The target was a bacterial protein containing the N-terminal domain of a PadR transcription regulator.

Target sequence: MGQRDDQNANLIRGNTELLVLGVLRDGPAYGYSIAREIERRAQGVISLKQGSIYPLLYALEEDGLVSSEWSTPVRGERPRRMYRITESGLADLERRLDLFIRFSNAVRHVVPPLEEGS

Starting minibinder, 91 residues: SNKEKEKELIKLLKEIKKAAKEAEKEAGEVDEDDLKAFLKSSVALIKKIYKKGGKDIQLKYDAIERVEDFVLEYPDNKKLKELADKFAKKI

A model of the two together, with the target as the first chain:
């Protein structure tokens, strides 16, 4: 039971990491902006809030999939950390997305959706 | 001392989490997982800062940014804004 719960947490984290990488593929961004963009694109299906985004970004940076640097575009304000996907992150994103799509297709073959409105 | 500073900052993080939970209760929906993630990761960051002697300005900016972004989820909450400002001043 504890091992299954750990595996479920890892699956959720891996899928959320895929979404972070997907946002950063479109351009560098601050952590606040990444979380907001995920929620916007997911149209409310996925909730990722400000308390959760920063542990994900640290893990991705530790793995070399994103990098960050201080941004000082406005004089007088504190620097903020801007995140950017790395070449390794792009490769990892494509691998994760391919695996997710293949898994999703396999699931639908084993458990096809019921016909609507028959 | 660094130990006293670490202790006070962790206390502030707990107060911020508690005030955020109260605000979410008043709004009718509590996201306990997000509150736990905020506290756990922010406490870990504070412990990292003061284990390194409290001199890493980049990690301090990371902590301030994290707290500020978290309280932006509650834009009209004066208590949370005051706690975030106190945290930034103390660190």
């Amino acid at each position: 039971m504890g091992q299954r719960d750990d595996q479920n947490a890892n699956l959720i984290r891996g899928n959320t990491e895929l979404l972070v990488l997907g946002v950063l593929r479109d351009g560098p961004a601050y952590g606040y902006s990444i979380a907001r963009e995920i929620e916007r694109r997911a149209q409310g299906v996925i909730s990722l809030k400000q308390g959760s985004i920063y542990p994900l970004l640290y893990a991705l940076e530790e793995d070399g999939l994103v990098s960050s640097e201080w941004s000082t575009p406005v004089r007088g304000e504190r620097p903020r950390r801007m995140y950017r996907i790395t070449e390794s992150g792009l490769a990892d994103l494509e691998r994760r997305l391919d695996l997710f799509i293949r898994f999703s297709n396999a699931v639908r073959h084993v458990v096809p959706p019921l016909e609507e409105g028959s | 001392s660094n130990k006293e500073k670490e202790k006070e900052l962790i206390k502030l993080l707990k107060e911020i989490k508690k005030a955020a939970k109260e605000a979410e209760k008043e709004a009718g929906e509590v996201d306990e997982d997000d509150l736990k993630a905020f506290l756990k990761s922010s406490v870990a960051l504070i412990k990292k800062i003061y284990k390194k002697g409290g001199k890493d300005i980049q990690l301090k900016y990371d902590a301030i940014e994290r707290v500020e972004d978290f309280v932006l989820e509650y834009p009209d909450n004066k208590k949370l804004k005051e706690l975030a400002d106190k945290f930034a001043k103390k660190i």

The site on the target combined helical residues (Tyr32, Arg36, Ser52, Tyr54, Pro55 and Tyr58), strand residues (Trp70 and Arg81) and loops (Ser47, Lys49 to Gly51, and Arg78 to Arg80). The starting binder met it mainly through helices 2 and 3. All structures and outcomes here were computed, so they are predictions of binding, not measurements. Each candidate carried substitutions in the binder and was compared with the working design, the best one up to that point.

## Candidate 1: positions 61 and 72

With Tyr61Ser and Leu72Phe, both in helix 3, predicted affinity fell sharply. Binder Tyr61 had rested against target Trp70, Arg78 and Pro79, and binder Leu72 against target Tyr32. The variant had no reliable bound pose, so its contacts could not be read. Serine offers little of a tyrosine's broad surface and phenylalanine needs more room than leucine, so either could have been responsible. The starting sequence remained the working design.

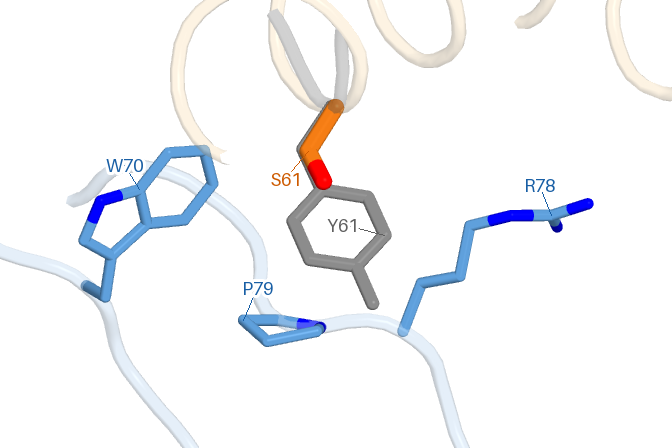
Tyr61Ser is overlaid on the earlier pose beside target Trp70, Arg78 and Pro79, with the old side chain gray, the new one orange and target residues blue. Here and below, any dashes link polar atoms that lie close in one sampled model; only those that persist from model to model count as bonds in the text.

## Candidate 2: positions 34 and 41

Asp34Glu and Ser41Lys, in helix 2, were strongly disfavored by the calculation. Binder Asp34 had lain against target Lys49 and Gly51, hydrogen bonding to the backbone of Gly51 and Ser52 and to the Ser52 side chain. Binder Ser41 had touched target Pro55. No dependable complex emerged. Glutamate keeps the charge but reaches farther, which may have spoiled the backbone bonds, while lysine brought a long, charged chain toward the proline. Neither was kept.

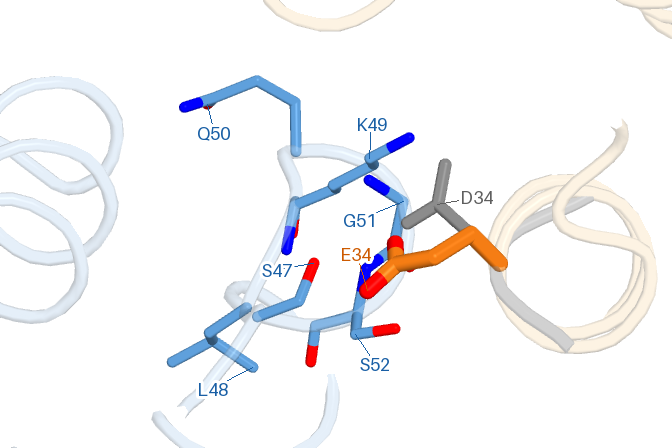
Asp34Glu is placed on the earlier pose near the target stretch from Ser47 to Ser52.

## Candidate 3: positions 41 and 69

The pairing of Ser41Asp and Asp69Arg scored far below the working design. Binder Asp69, in helix 3, had sat among target Tyr32, Gln50 and Tyr54, with a hydrogen bond to Tyr54 and a salt bridge to Arg80. The variant could not be placed with confidence. Arginine would face target Arg80 with a like charge, a plausible cause, although the new carboxylate near target Pro55 may also have cost something. Both were discarded.

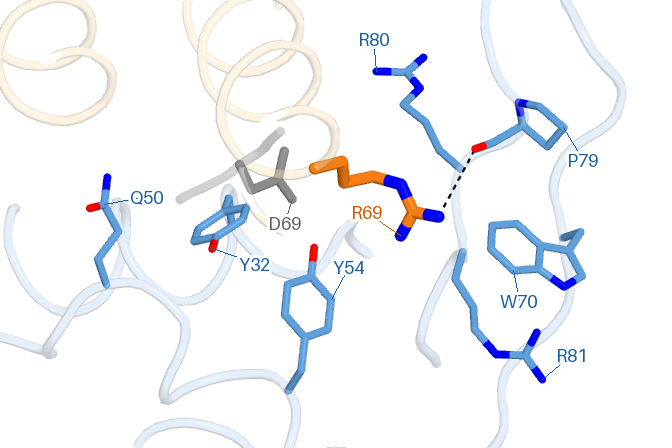
Asp69Arg is shown with nearby target residues including Tyr32, Gln50, Tyr54 and Arg80.

## Candidate 4: positions 34 and 45

Asp34Ile with Leu45Trp gave a much lower predicted affinity, and the binding pose became uncertain. Isoleucine has no side-chain oxygen to accept hydrogen bonds from target Gly51 and Ser52. Binder Leu45, farther along helix 2, had made no consistent contact with the target, but a bulky tryptophan there could still have crowded the interface or the binder's fold. The working design was unchanged.

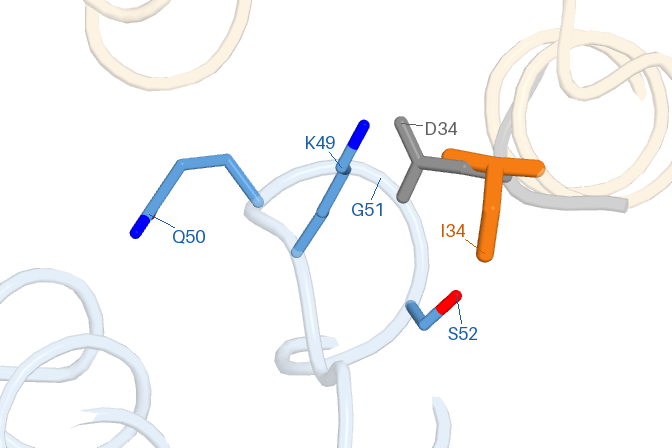
Asp34Ile is superposed on the earlier pose next to target Lys49, Gln50, Gly51 and Ser52.

## Candidate 5: positions 66 and 69

Arg66Met and Asp69Leu, in helix 3, underperformed badly in silico. Both original binder residues had leaned on target Tyr54, and no trustworthy pose remained. Nonpolar side chains can suit an aromatic neighbor, but leucine could supply neither the hydrogen bond to target Tyr54 nor the salt bridge to target Arg80. Together with candidate 3, this suggested a need for the carboxylate at 69, though neither tested it alone. The pair was dropped.

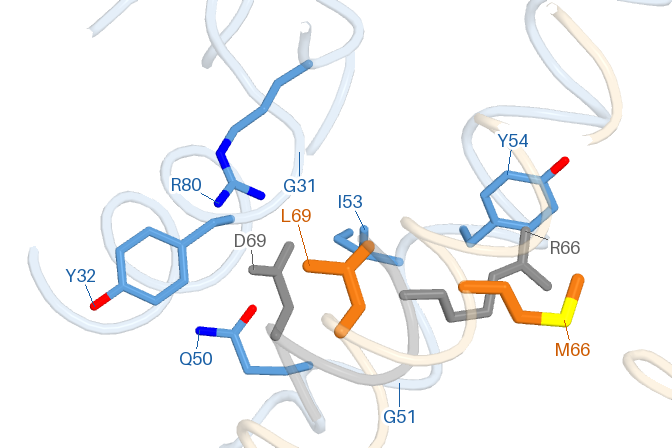
Asp69Leu and Arg66Met appear among target residues including Tyr32, Gln50, Tyr54 and Arg80.

## Candidate 6: positions 70 and 72

Predicted affinity dropped steeply with Phe70Met and Leu72Ile, both in helix 3. Binder Phe70 had covered target Gly51, whereas methionine only grazed target Gln50. Isoleucine at 72 still met target Tyr32. Elsewhere, binder Phe38 lost its backbone-to-backbone hydrogen bond with target Gly51, and binder Asp62 no longer rested on target Trp70. A flat ring can lie closely over a glycine, so its removal may have loosened the wider fit. Neither substitution went forward.

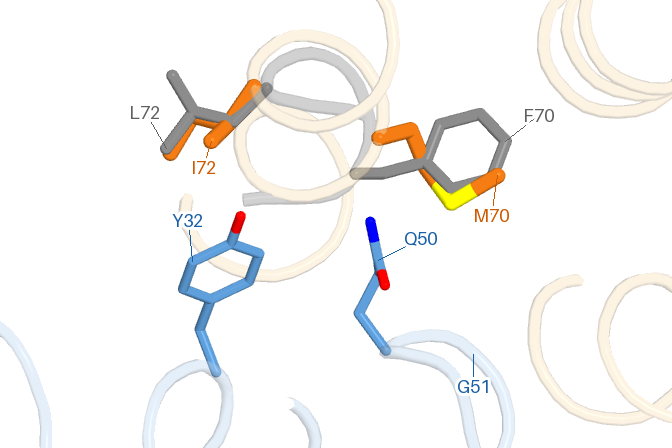
Leu72Ile and Phe70Met are drawn with target Tyr32, Gln50 and Gly51.

## Candidate 7: positions 29 and 37

Glu29Lys and Ala37Asn left predicted affinity essentially level. Binder position 29, in a loop, had no lasting target contact with either charge. In helix 2, Asn37 kept the contact alanine had made with target Ser52 and added a hydrogen bond to it. The bond brought no evident net gain, perhaps because an amide must give up bonds to water to form it. The starting sequence stayed in place.

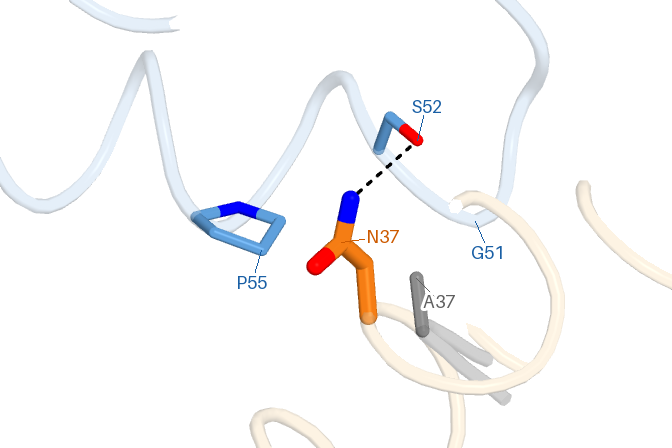
Ala37Asn is seen alongside target Gly51, Ser52 and Pro55.

## Candidate 8: positions 34 and 62

Combining Asp34Glu with Asp62Asn scored well below the working design, by a large margin. Binder Asp62, in helix 3, had touched target Trp70 and formed a salt bridge with target Arg81, which neutral asparagine cannot do. With no credible pose, that loss could not be separated from the longer side chain at 34. Glutamate there had, however, now accompanied a collapse with different partners. Both were set aside.

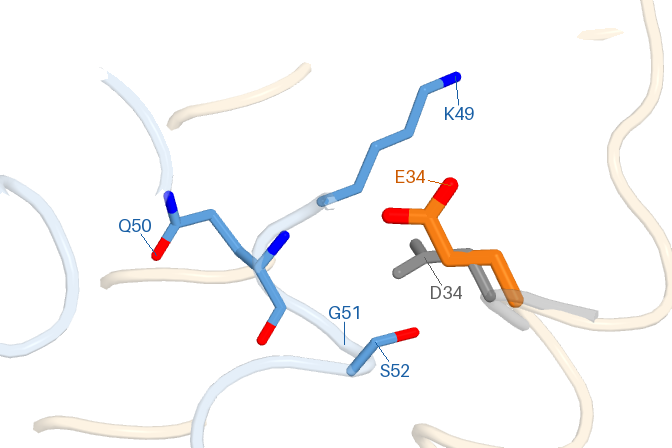
Asp34Glu is mapped onto the earlier pose by target residues Lys49 to Ser52.

## Candidate 9: positions 65 and 70

For Glu65His and Phe70Ile, in helix 3, predicted affinity was lower. Binder Glu65 had formed a salt bridge with target Arg80 and a hydrogen bond to the backbone of target Arg81. Histidine still lay against Arg80 but made neither bond. Isoleucine at 70 merely brushed target Gln50 and Gly51, again falling short of phenylalanine's coverage. Either loss could explain the decline, and the pair was not retained.

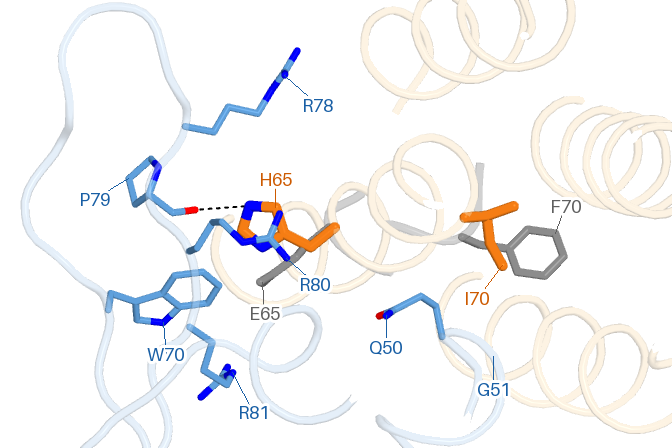
Glu65His and Phe70Ile are displayed with target residues including Gln50, Gly51, Arg80 and Arg81.

## Candidate 10: positions 34 and 64

Asp34Arg and Ile64Val were heavily disfavored by the calculation, which found no convincing bound arrangement. Arginine put a long, positive hydrogen-bond donor where aspartate had accepted bonds from the target backbone, close to target Lys49. Valine shortened a helix 3 side chain that had rested on target Arg78. The change at 34 was chemically the harsher and seemed the likelier cause. The working design stood.

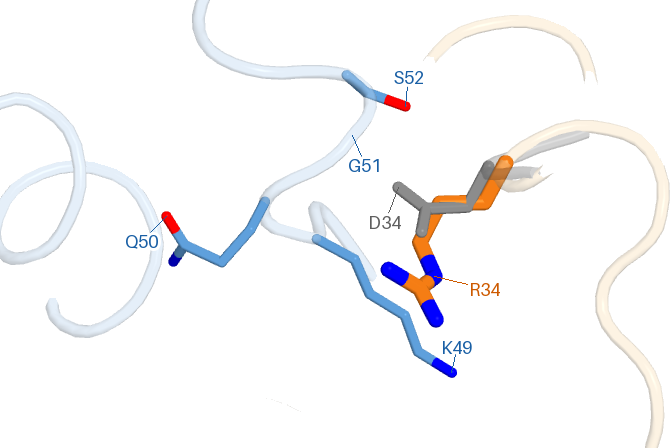
Asp34Arg is laid over the earlier pose beside target Lys49, Gln50, Gly51 and Ser52.

## Candidate 11: positions 34 and 73

Asp34Lys together with Glu73Gln greatly reduced predicted affinity and left the pose unresolved. Lysine, like arginine, could not stand in for the carboxylate at target Gly51 and Ser52, and may have been repelled by target Lys49. Binder Glu73, in helix 3, had contacted target Gln50; glutamine preserved its shape but removed its charge, with an effect that could not be isolated. Neither was adopted.

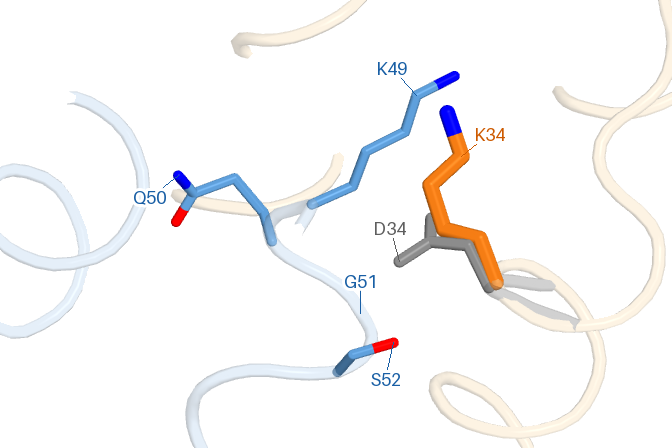
Asp34Lys is set on the earlier pose near target residues Lys49 to Ser52.

## Candidate 12: positions 34 and 68

Asp34Glu and Glu68Arg underperformed by a wide margin in silico, again without a reliable pose. Binder Glu68, in helix 3, had formed a salt bridge with target Arg78, so arginine would exchange attraction for repulsion. Glutamate at 34 had also fared poorly in every pairing, suggesting that side-chain length mattered there as well as charge. The pair was rejected.

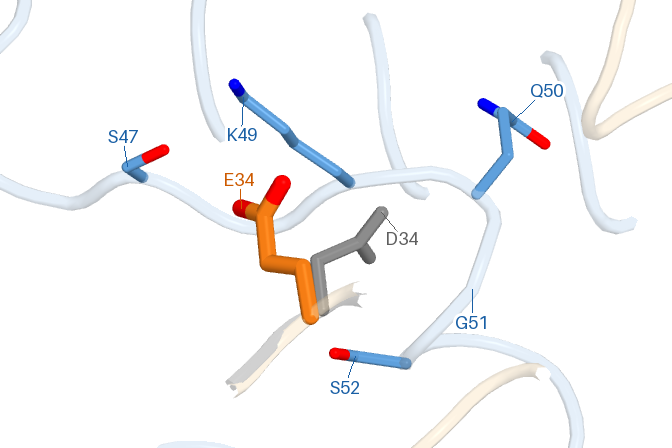
Asp34Glu is overlaid on the earlier pose with target Ser47 and Lys49 to Ser52.

## Candidate 13: positions 41 and 66

With Ser41Tyr and Arg66Gln, predicted affinity rose. Serine at binder position 41 had touched only target Pro55, while tyrosine also reached target Tyr54 and Tyr58. Glutamine at 66 maintained the contact with target Tyr54 and removed a positive charge from a helix facing several target arginines. Broader packing or reduced repulsion could each have helped, and this candidate could not distinguish them. It became the working design.

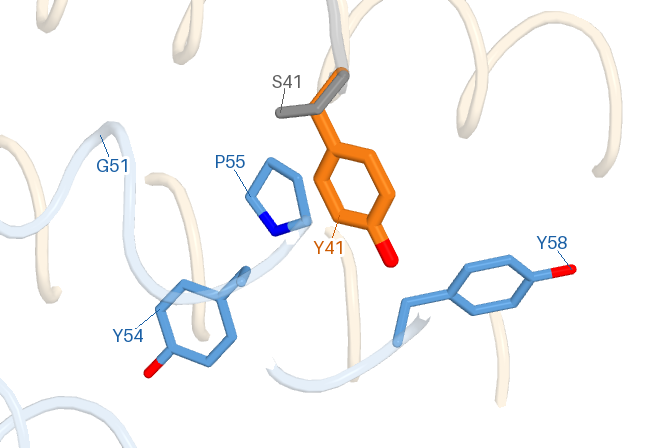
Ser41Tyr is shown near target Gly51, Tyr54, Pro55 and Tyr58.

## Candidate 14: positions 61 and 72

Tyr61Gly and Leu72Lys scored far below the new working design, and no dependable complex was predicted. Glycine removed the whole side chain that had met target Trp70, Arg78 and Pro79, and it also tends to destabilize helices. Lysine replaced the nonpolar partner of target Tyr32 with a positive charge. As in candidate 1, the two effects were entangled. Candidate 13 remained the working design.

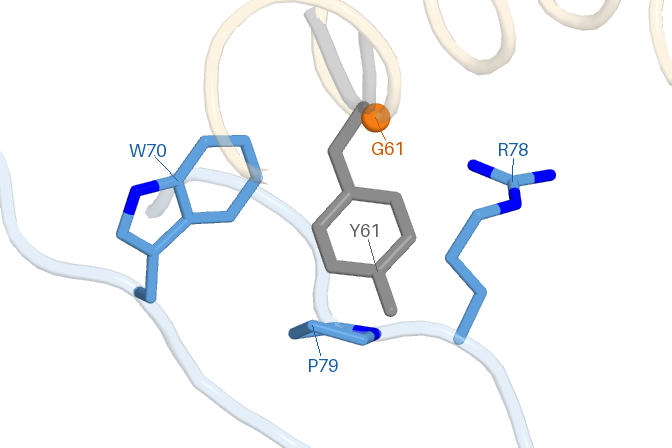
Tyr61Gly is superposed on the earlier pose beside target Trp70, Arg78 and Pro79.

## Candidate 15: positions 41 and 62

Tyr41Ser, which restored the original residue, and Asp62Ala outperformed the working design in silico. Binder Ser41 once more touched only target Pro55. Ala62 kept the contact with target Trp70 but gave up the salt bridge to target Arg81. Elsewhere, binder Phe38 settled against target Gly51, binder Leu45 reached target Tyr58, and binder Gln66 hydrogen bonded to that same tyrosine. Binder Glu68 lost a salt bridge it had made with target Arg80.

Alanine favors helices and may have suited the tryptophan better than a carboxylate did, while removing the ring at 41 may have opened access to target Tyr58. Neither substitution could be credited alone, but Tyr41 and the Asp62 salt bridge were evidently dispensable in this combination. This became the working design, with Gln66 retained.

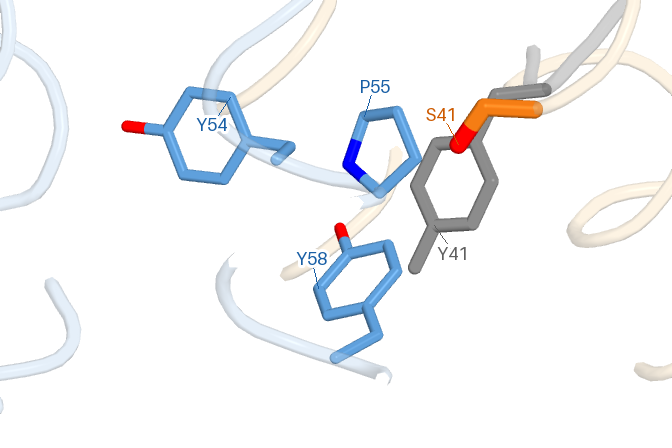
Tyr41Ser is drawn with target Tyr54, Pro55 and Tyr58.

## Candidate 16: positions 29 and 61

Glu29Asn and Tyr61Leu produced a large fall in predicted affinity. Binder position 29 again made no persistent target contact. Leucine at 61 still touched target Trp70 but no longer reached target Arg78 or Pro79. Binder Phe38 also lost its packing against target Gly51, and binder Glu65 its salt bridge with target Arg80. Since position 29 had tolerated lysine earlier, the missing aromatic ring was the more probable cause. Neither substitution was kept.

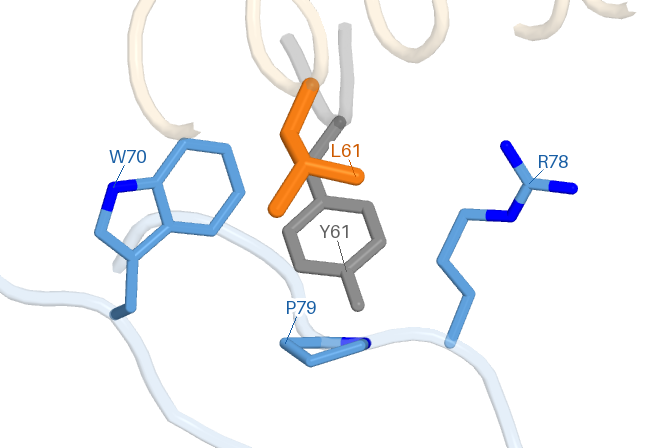
Tyr61Leu appears beside target Trp70, Arg78 and Pro79.

## The resulting design

Candidate 15 was the best overall. It differed from the start only by Asp62Ala and Arg66Gln, yet its predicted affinity was much higher, and its interface was modelled with confidence.

Final sequence: SNKEKEKELIKLLKEIKKAAKEAEKEAGEVDEDDLKAFLKSSVALIKKIYKKGGKDIQLKYAAIEQVEDFVLEYPDNKKLKELADKFAKKI

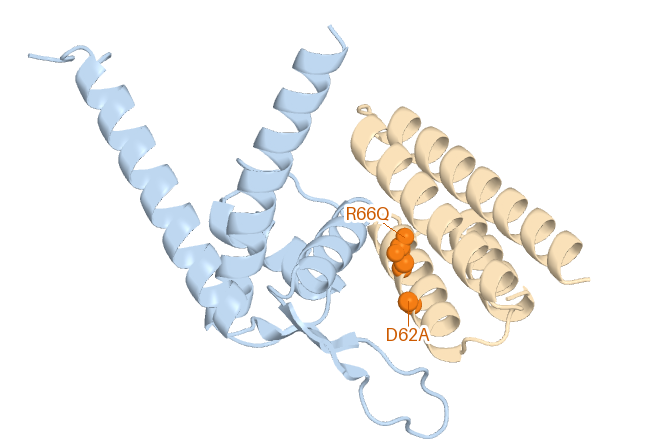
The whole final complex is shown with the target pale blue, the binder pale orange and the side chains that differ from the start as orange spheres.

## What the predictions favored

Because substitutions came in pairs, preferences at single positions remain inferences. On binder helix 2, the predictions favored Asp34, a short hydrogen-bond acceptor for target Gly51 and Ser52. Every candidate with a longer, nonpolar or positive residue there scored far lower. On helix 3, they favored aromatic rings at Tyr61, spanning target Trp70, Arg78 and Pro79, and at Phe70, over target Gly51, with Leu72 against target Tyr32. They also favored acids facing the target's arginine-rich loop: Glu65 and Asp69 for Arg80, and Glu68 for Arg78.

Not every charge was needed. The best prediction combined a small, nonpolar Ala62 against target Trp70 with a neutral, polar Gln66 at target Tyr54 and Tyr58. Binder position 41 accommodated serine or tyrosine, whereas charged residues there appeared only in poorly scoring pairs. The calculations argued against altering Asp34, replacing the rings at 61 and 70 with nonaromatic side chains, and neutralizing or reversing the acids that face target Arg78 and Arg80.